The target was tRNA (adenine(22)-N(1))-methyltransferase from Oscillospiraceae.

Target sequence: MGYPFPKLGERLQLCASFVRSGVRLCDVGTDHGYLPIFLAKQGKILYAIASDIRSGPLQNARENLLRYHVSDLVETRISDGILKIGEDEADDFVIAGMGGELIMKILSQKSWVKSPQKHWILQPMSKAFELRAFLFENGFFTQQEKAVIDDKKIYSVMLVSYAPDKISRHPGDLYIGQIRADSEAGKAYYQKELEDLEKRRKGAMISHKKADEERYAAEILAIQKLENL

Starting minibinder sequence: MDDDDEIEIIKEIIIILKKIIRMLIRLYRKLRRMKRNASEEGKEEIKAIIEVIIKILRKLVKRDRALARILNFNHFFFRFFFFHH

Computed backbone of the complex, before any changes:
């Protein structure tokens, strides 16, 4: 074996940890192919499709498939989201490094996204609140959600599947999802959300917007209760 | 049969399993290419074959990983008991 494993940042390592053993993977918006290559070299997955809407990033991925000797286990494909991905070609999907609005768009592309056997590993770069609302509204159950610190920024990674009967809502769930305050990253995620909400509460108080102030106070209390579980 | 013979047999099985897994993955890729160019009836037949291959692959990968764990456990256990005492 001429080359070691590719190095994954903490964000993508967490994404990789949510992928099931023995599945076919689709890495949507793969960029350089590092995630599917990493999992293929570990022997964790059967096969992978590394997809991107642009040919340039896929050429980089193809070069890496050769460099890491996994061309038999990983293929590249041009696709706008999952439009060119067949229902029977993957069991687990990673959508990482994208804004929440684009993730929501991709999850709306095909009716088979709502197949209970498929797992979706989502890492939004923005709009996690709106993405969580979308997931609830569309029947997606979040099995696990963990925070991660990568390059001095705090992100969420969500493992979801279509299971509307398992969905349970609670106060504060749009702000912190299923993240627990039991790790450095989890605690940082809670602290950031509480700090942002406290700023909003104080702004509403100064502006004499009592209804907004009371709403923010209720959300802060809800998140503080979850933090202490 | 002693522990060294058992370990060597397990290593040989893992080598064979990995070869079979790679052969089946190559076949899987070929079948998907054939499916794209097949008639609608041919696509359904190729799909059924692919489903069987994926089931076999899942079982083989599961056994390969289980044997690798057994090999690592036996190696660690042997080293722990004979080199720490």
């Amino acid at each position: 074996m001429g080359y070691p494993f590719p190095k994954l940042g903490e964000r993508l390592q967490l994404c990789a940890s949510f992928v099931r053993s023995g599945v076919r993977l689709c890495d949507v918006g793969t960029d350089h192919g590092y995630l599917p290559i990493f999992l293929a070299k570990q022997g964790k997955i059967l096969y992978a499709i590394a997809s991107d809407i642009r040919s340039g990033p896929l050429q980089n991925a193809r070069e890496n498939l050769l460099r890491y000797h996994v061309s038999d286990l990983v293929e590249t494909r041009i696709s706008d989201g999952i439009l060119k991905i067949g229902e029977d070609e993957a069991d687990d999907f990673v959508i990482a490094g994208m804004g929440g609005e684009l993730i929501m768009k991709i999850l709306s592309q095909k009716s088979w996204v709502k197949s209970p056997q498929k797992h979706w590993i989502l890492q939004p770069m923005s709009k996690a609140f709106e993405l969580r609302a979308f997931l609830f509204e569309n029947g997606f159950f979040t099995q696990q959600e963990k925070a991660v610190i990568d390059d001095k920024k705090i992100y969420s990674v969500m493992l979801v599947s279509y299971a509307p009967d398992k969905i349970s809502r609670h106060p504060g769930d749009l702000y912190i999802g299923q993240i627990r305050a039991d790790s450095e990253a989890g605690k940082a995620y809670y602290q950031k959300e509480l700090e942002d909400l406290e700023k909003r509460r104080k702004g509403a108080m100064i502006s004499h917007k009592k209804a907004d102030e009371e709403r923010y106070a209720a959300e802060i209390l809800a998140i503080q209760k979850l933090e202490n579980l | 049969m002693d522990d060294d013979d058992e370990i060597e047999i397990i290593k040989e099985i893992i080598i064979i399993l990995k070869k079979i897994i790679r052969m089946l993955i190559r076949l899987y890729r070929k079948l998907r290419r054939m499916k794209r160019n097949a008639s609608e009836e041919g696509k359904e037949e190729i799909k059924a074959i692919i489903e069987v291959i994926i089931k076999i692959l899942r079982k083989l990968v599961k056994r390969d990983r289980a044997l690798a764990r057994i090999l690592n456990f036996n190696h660690f256990f042997f080293r722990f008991f004979f080199f720490h005492h």

All structures and binding outcomes described here were predicted, and none rests on an experimental measurement.

## Mutant 1: R32V and I54L

Arg32, in the binder's first helix, formed salt bridges with target Glu75 and Glu89 near the like-charged Arg77; Ile54, in its second helix, lay against target Arg24 and Leu46. Predicted affinity was essentially unchanged, and the starting design remained the current lead. Val32 made no stable contact and Leu54 kept only Arg24. New hydrogen bonds from binder Arg22 and Tyr28 may have offset these losses.

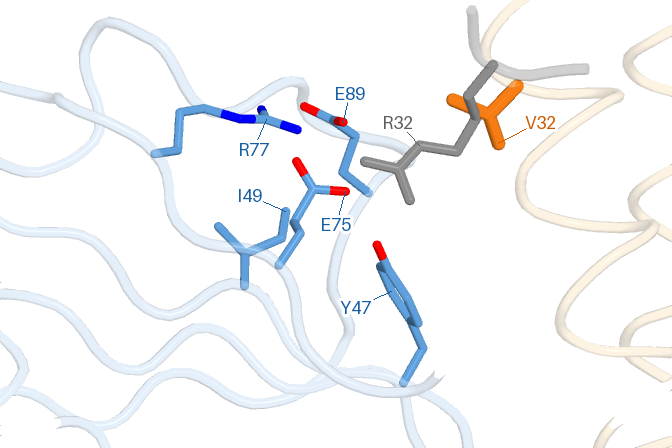
R32V beside target Glu75, Arg77 and Glu89, with the old side chain gray, the new one orange and target residues blue. In every panel, a dashed line is a polar contact in that particular model; the text goes by what most predictions agree on, which may be fewer bonds.

## Mutant 2: Y28L, I54L and R58Y

Besides changing Ile54, this mutant replaced Tyr28, which rested on target Tyr47, and Arg58, which paired with target Asp91 close to Arg24. Predicted affinity fell sharply, and no reliable binding mode emerged. Since Leu54 had been tolerated before, losing the aromatic contact or the salt bridge was the likelier cause.

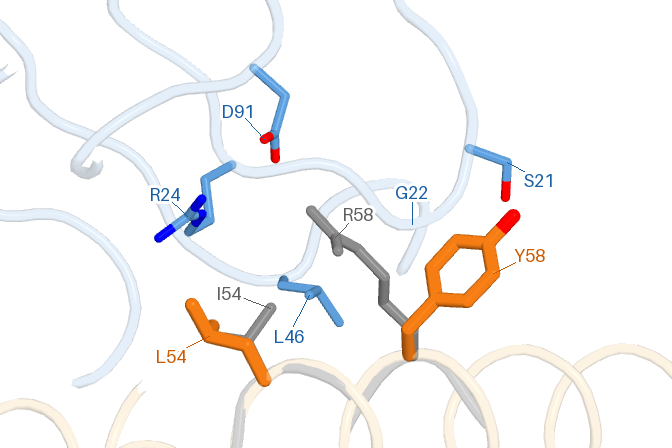
R58Y and I54L near target Arg24, Leu46 and Asp91, superposed on the earlier pose.

## Mutant 3: K35R, K47M and R58M

Binder Lys35 formed a salt bridge with target Asp88, which binder Lys47 grazed, while Arg58 paired with target Asp91. The mutant was predicted to bind worse. Arg35 preserved its bridge and Met47 leaned on Asp88, but Met58 only brushed target Gly22 and Asp91. Neutral methionines were probably poor partners for these carboxylates.

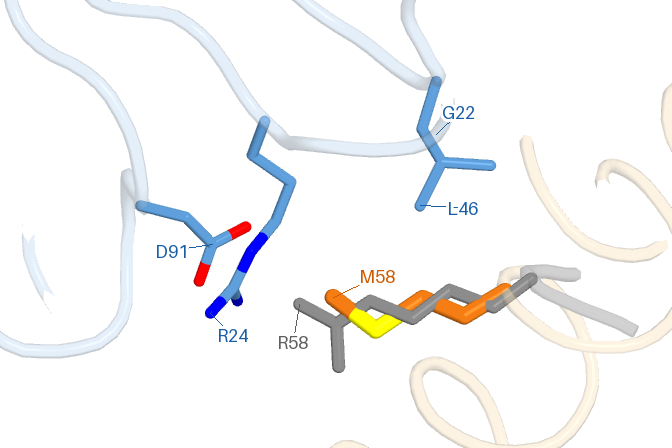
R58M near target Gly22, Arg24 and Asp91.

## Mutant 4: Y28F, L57W and V61A

Binder Tyr28 contacted target Tyr47, and Leu57 and Val61 together covered target Leu46. The modelled interface deteriorated. Phe28 retained Tyr47 and Trp57 reached both Leu46 and Tyr47, but Ala61 scarcely met Leu46, and binder Arg65 lost its hydrogen bond to target Ser21. The second helix may have sat less snugly.

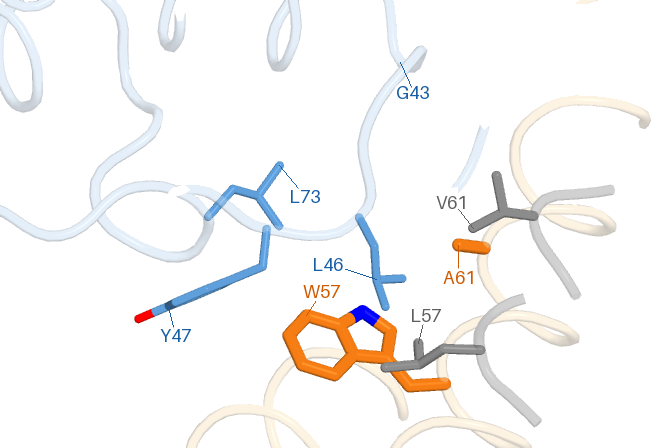
L57W and V61A beside target Leu46 and Tyr47.

## Mutant 5: Y28I, K35Y and I54A

The original side chains engaged target Tyr47, Asp88, and Arg24 with Leu46, respectively. This mutant came out far behind in the prediction and could not be placed with confidence. Removing an aromatic ring, a charge and hydrophobic bulk together plausibly cost too much contact.

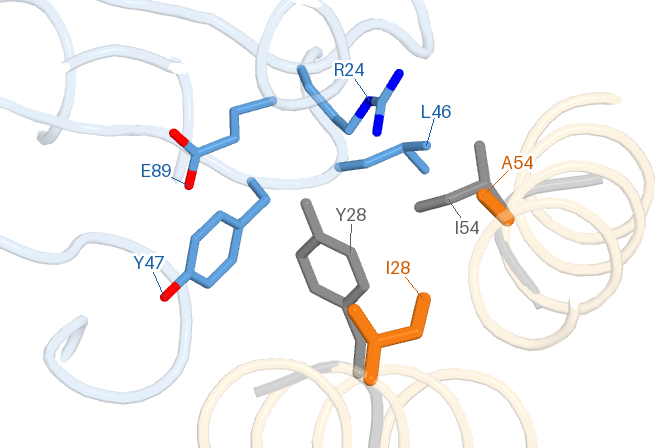
I54A and Y28I near target Arg24, Leu46 and Tyr47, superposed on the earlier pose.

## Mutant 6: R22Y, R29N and L57M

Binder Arg22 paired with target Asp72, Arg29 lay on target Tyr47 while hydrogen bonding to the Ser71 backbone, and Leu57 touched target Leu46. Predicted affinity decreased. Tyr22 hydrogen bonded to Asp72, Asn29 kept Tyr47 but switched to the Asp72 backbone, and Met57 kept Leu46. Neutral hydrogen bonds may have substituted poorly for arginines beside this acidic loop.

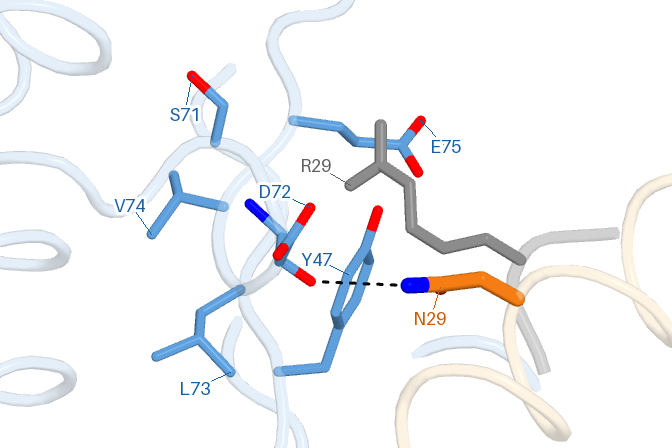
R29N beside target Tyr47, Ser71 and Asp72.

## Mutant 7: R29M and K47L

Binder Arg29 spanned target Tyr47 and Ser71, whereas binder Lys47 only grazed target Asp88. The mutant came out behind in the prediction, with its placement uncertain. Methionine mimics arginine's aliphatic stem but cannot donate its side-chain hydrogen bonds, a possible explanation.

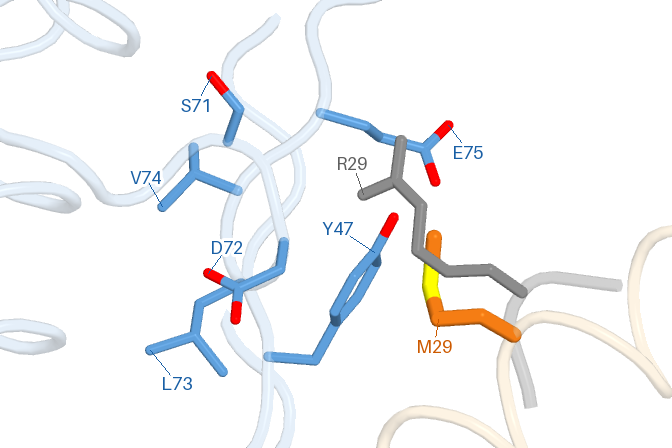
R29M near target Tyr47 and Ser71.

## Mutant 8: R26L and R29W

Binder Arg26 had no stable partner, while Arg29 held target Tyr47 and the Ser71 backbone. Predicted affinity dropped steeply, and no dependable pose was found. A rigid indole may have lacked arginine's reach, although charge lost at position 26 could also have contributed.

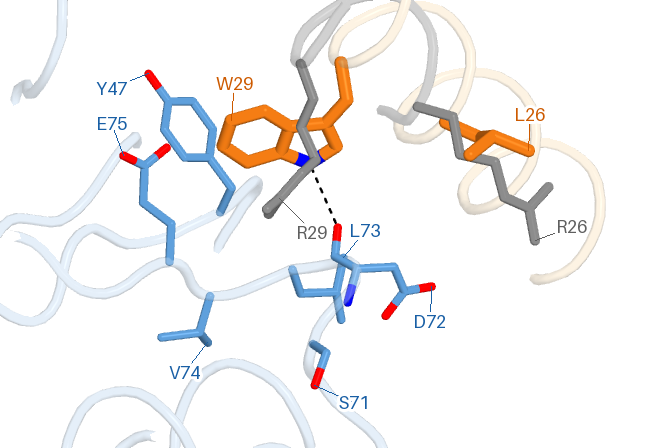
R29W and R26L near target Tyr47, Ser71 and Asp72.

## Mutant 9: R29F, K47M and V61F

These substitutions replaced the binder residues touching target Tyr47 and Ser71, Asp88, and Leu46, respectively. The mutant was predicted to bind much worse, and its orientation was unresolved. Phenylalanine could not supply the hydrogen bond at position 29, though the other substitutions confounded that reading.

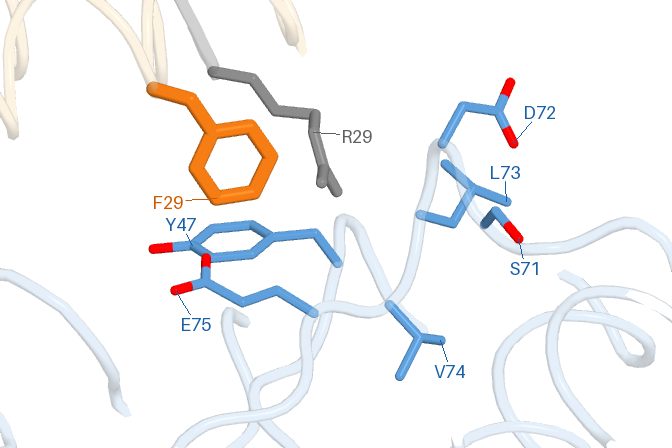
R29F near target Tyr47 and Ser71.

## Mutant 10: I54Y and V61W

Binder Ile54 and Val61 both contacted target Leu46, and Ile54 also met Arg24. Predicted affinity held level, so the current lead stayed. Tyr54 kept Arg24 and hydrogen bonded to target Asp91, while Trp61 spread across target Ser21, Gly22, Lys44 and Leu46. Binder Arg58 lost its Asp91 salt bridge, perhaps cancelling these gains.

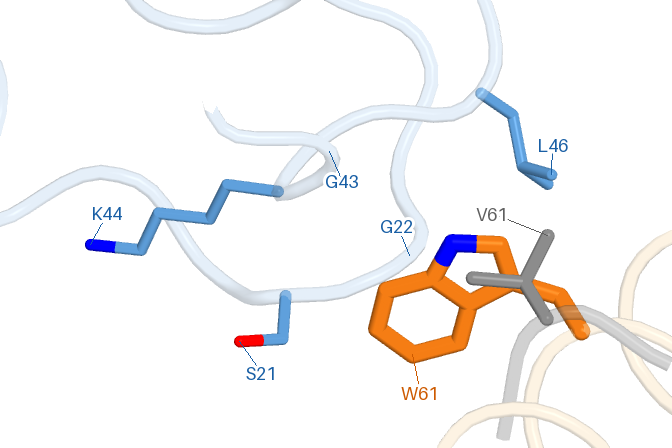
V61W beside target Ser21, Gly22, Lys44 and Leu46.

## Mutant 11: I49K and E51D

Neither Ile49 nor Glu51, both in the binder's second helix, had a lasting target contact. The prediction hardly moved, and neither substitution was retained. The new residues also stayed clear of the target, which probably explained the indifference.

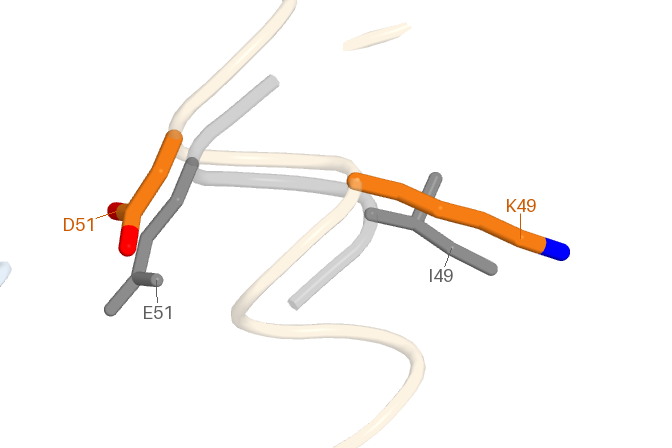
I49K and E51D, with no target residue close enough to draw.

## Mutant 12: R29F, K35R and V61A

Binder Arg29 engaged target Tyr47 and Ser71, Lys35 paired with target Asp88, and Val61 touched target Leu46. Predicted affinity decreased greatly, leaving no trustworthy pose. Each substitution had already appeared in an unfavorable combination, so none could be singled out.

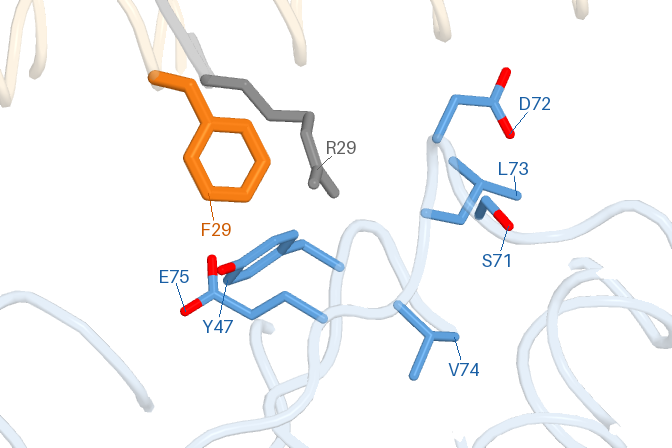
R29F beside target Tyr47, Ser71 and Asp72.

## Mutant 13: I54L, R65W and A68K

Binder Ile54 lay against target Arg24 and Leu46, Arg65 hydrogen bonded to target Ser21 and the Gly43 backbone, and Ala68 had no steady partner. Predicted affinity rose markedly, and this mutant became the current lead.

Leu54 kept Arg24, Trp65 lay across target Ser21, Gln42 and Lys44, and Lys68 hydrogen bonded to the Gln42 backbone. Binder Arg22 also gained a bond to the target His69 backbone. Trp65 plausibly covered more surface while removing a positive charge near Lys44, and Lys68 extended the interface, but their contributions were not separated.

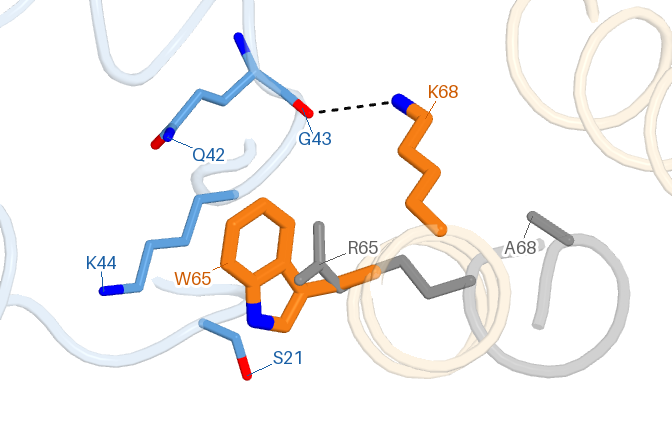
R65W and A68K beside target Ser21, Gln42 and Lys44.

## Mutant 14: Y28E and R29N

In the current lead, both binder residues rested on target Tyr47; Arg29 also hydrogen bonded to it and to the Ser71 backbone, and touched Asp72. The mutant was predicted to bind far worse and had no credible pose. Both substitutions probably uncovered Tyr47 while making the helix more negative near an acidic surface.

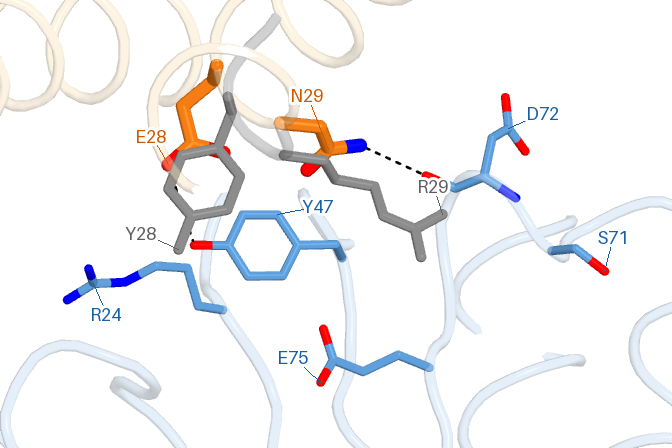
R29N and Y28E near target Tyr47, Ser71 and Asp72.

## Mutant 15: K35R and L54K

Binder Lys35 paired with target Asp88, and Leu54 lay along target Arg24. Predicted affinity fell substantially, with no well-defined complex. Because Arg35 had previously preserved its salt bridge, repulsion between Lys54 and Arg24 seemed the likelier cause.

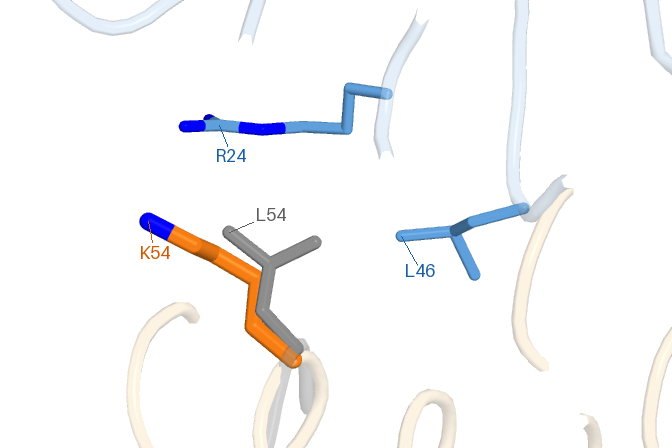
L54K near target Arg24 and Leu46.

## Mutant 16: R22K, R32K and L54F

Binder Arg22 engaged target His69, Asp72 and Leu73, Arg32 bridged target Glu75 and Glu89, and Leu54 touched target Arg24. The modelled interface deteriorated severely. Lys32 kept both bridges and Phe54 contacted Arg24 and Leu46, but Lys22 only skimmed Asp72, and binder Arg26 lost the bridge it made to Asp72 in the current lead. Lysine apparently could not reproduce the guanidinium's multiple contacts with this loop.

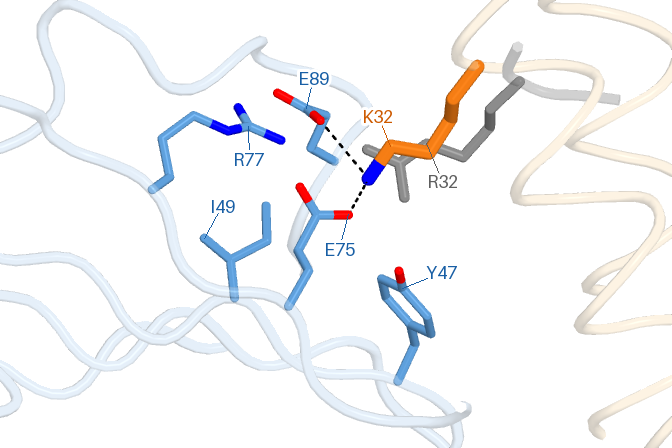
R32K beside target Glu75, Arg77 and Glu89.

## Mutant 17: R29K, R32K and I50L

Binder Arg29 engaged target Tyr47, Ser71 and Asp72, Arg32 paired with target Glu75 and Glu89, and Ile50 had no stable contact. This mutant finished far behind in the prediction. Lys29 bonded only to the Asp72 backbone, Lys32 kept only Glu89, and Leu50 remained unengaged. Since charge was conserved, arginine's shape and hydrogen bonding probably mattered.

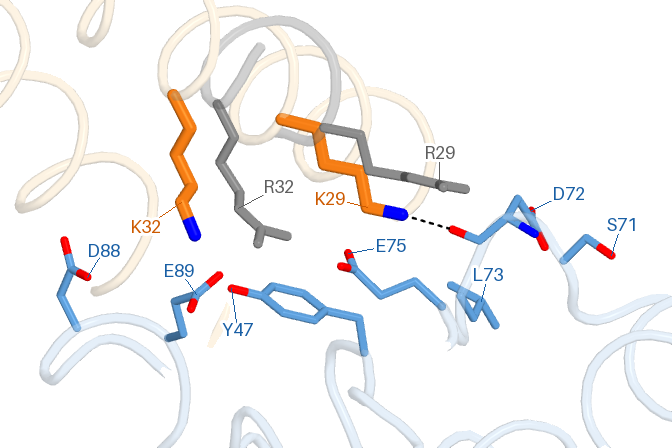
R29K and R32K near target Tyr47, Asp72, Glu75 and Glu89.

## Mutant 18: I25V and K68Q

Binder Ile25 sat against target Leu46, Tyr47 and Leu73, and Lys68 bonded to the target Gln42 backbone. Predicted affinity increased, making this the current lead. Val25 kept Tyr47 and Leu73, Gln68 preserved the hydrogen bond, and binder Arg22 pressed closer to target Asp72 as Arg29 withdrew from it. These modest shifts did not clearly explain the gain.

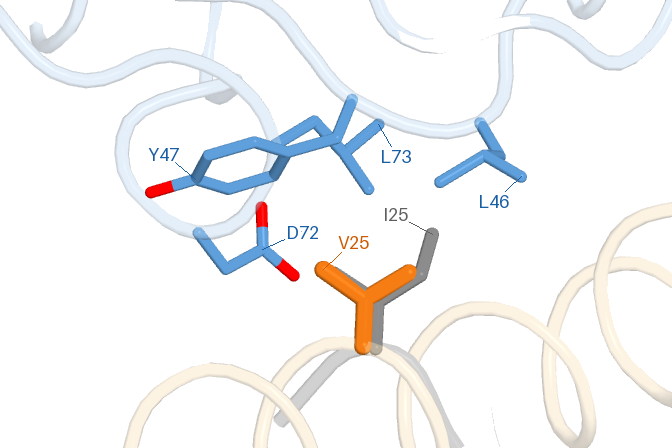
I25V beside target Leu46, Tyr47 and Leu73.

## What the predictions favored

Mutant 18 was the best design overall. Carrying I25V, I54L, R65W and A68Q, it had a confidently modelled interface and was predicted to bind far better than the starting design.

Final sequence: MDDDDEIEIIKEIIIILKKIIRMLVRLYRKLRRMKRNASEEGKEEIKAIIEVILKILRKLVKRDWALQRILNFNHFFFRFFFFHH

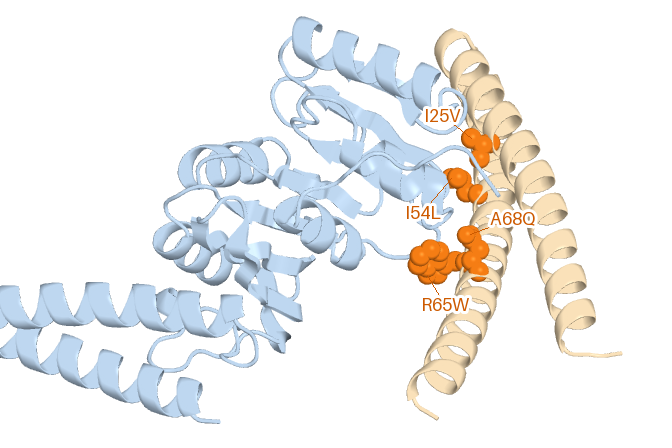
The final complex, with the target pale blue, the binder pale orange and side chains differing from the start as orange spheres.

Because substitutions came in groups, these preferences remained inferences. On the binder's first helix, the predictions favored a compact hydrophobic residue at 25 and tyrosine at 28 against target Tyr47, with arginines at 22, 26 and 29 along the target's His69–Leu73 loop. Every mutant replacing Arg22, Tyr28 or Arg29 came out behind. Arg32 paired with target Glu75 and Glu89 but appeared less essential.

On the second helix, they favored leucine at 54 against target Arg24, aliphatic residues at 57 and 61 over target Leu46, and arginine at 58 near target Asp91. The best design added tryptophan at 65 across target Ser21, Gln42 and Lys44, and glutamine at 68 to bond with the Gln42 backbone. The changes to avoid, on these predictions, were lysine or other replacements for Arg22 and Arg29, non-aromatic residues at 28, lysine at 54, and alanine at 54 or 61.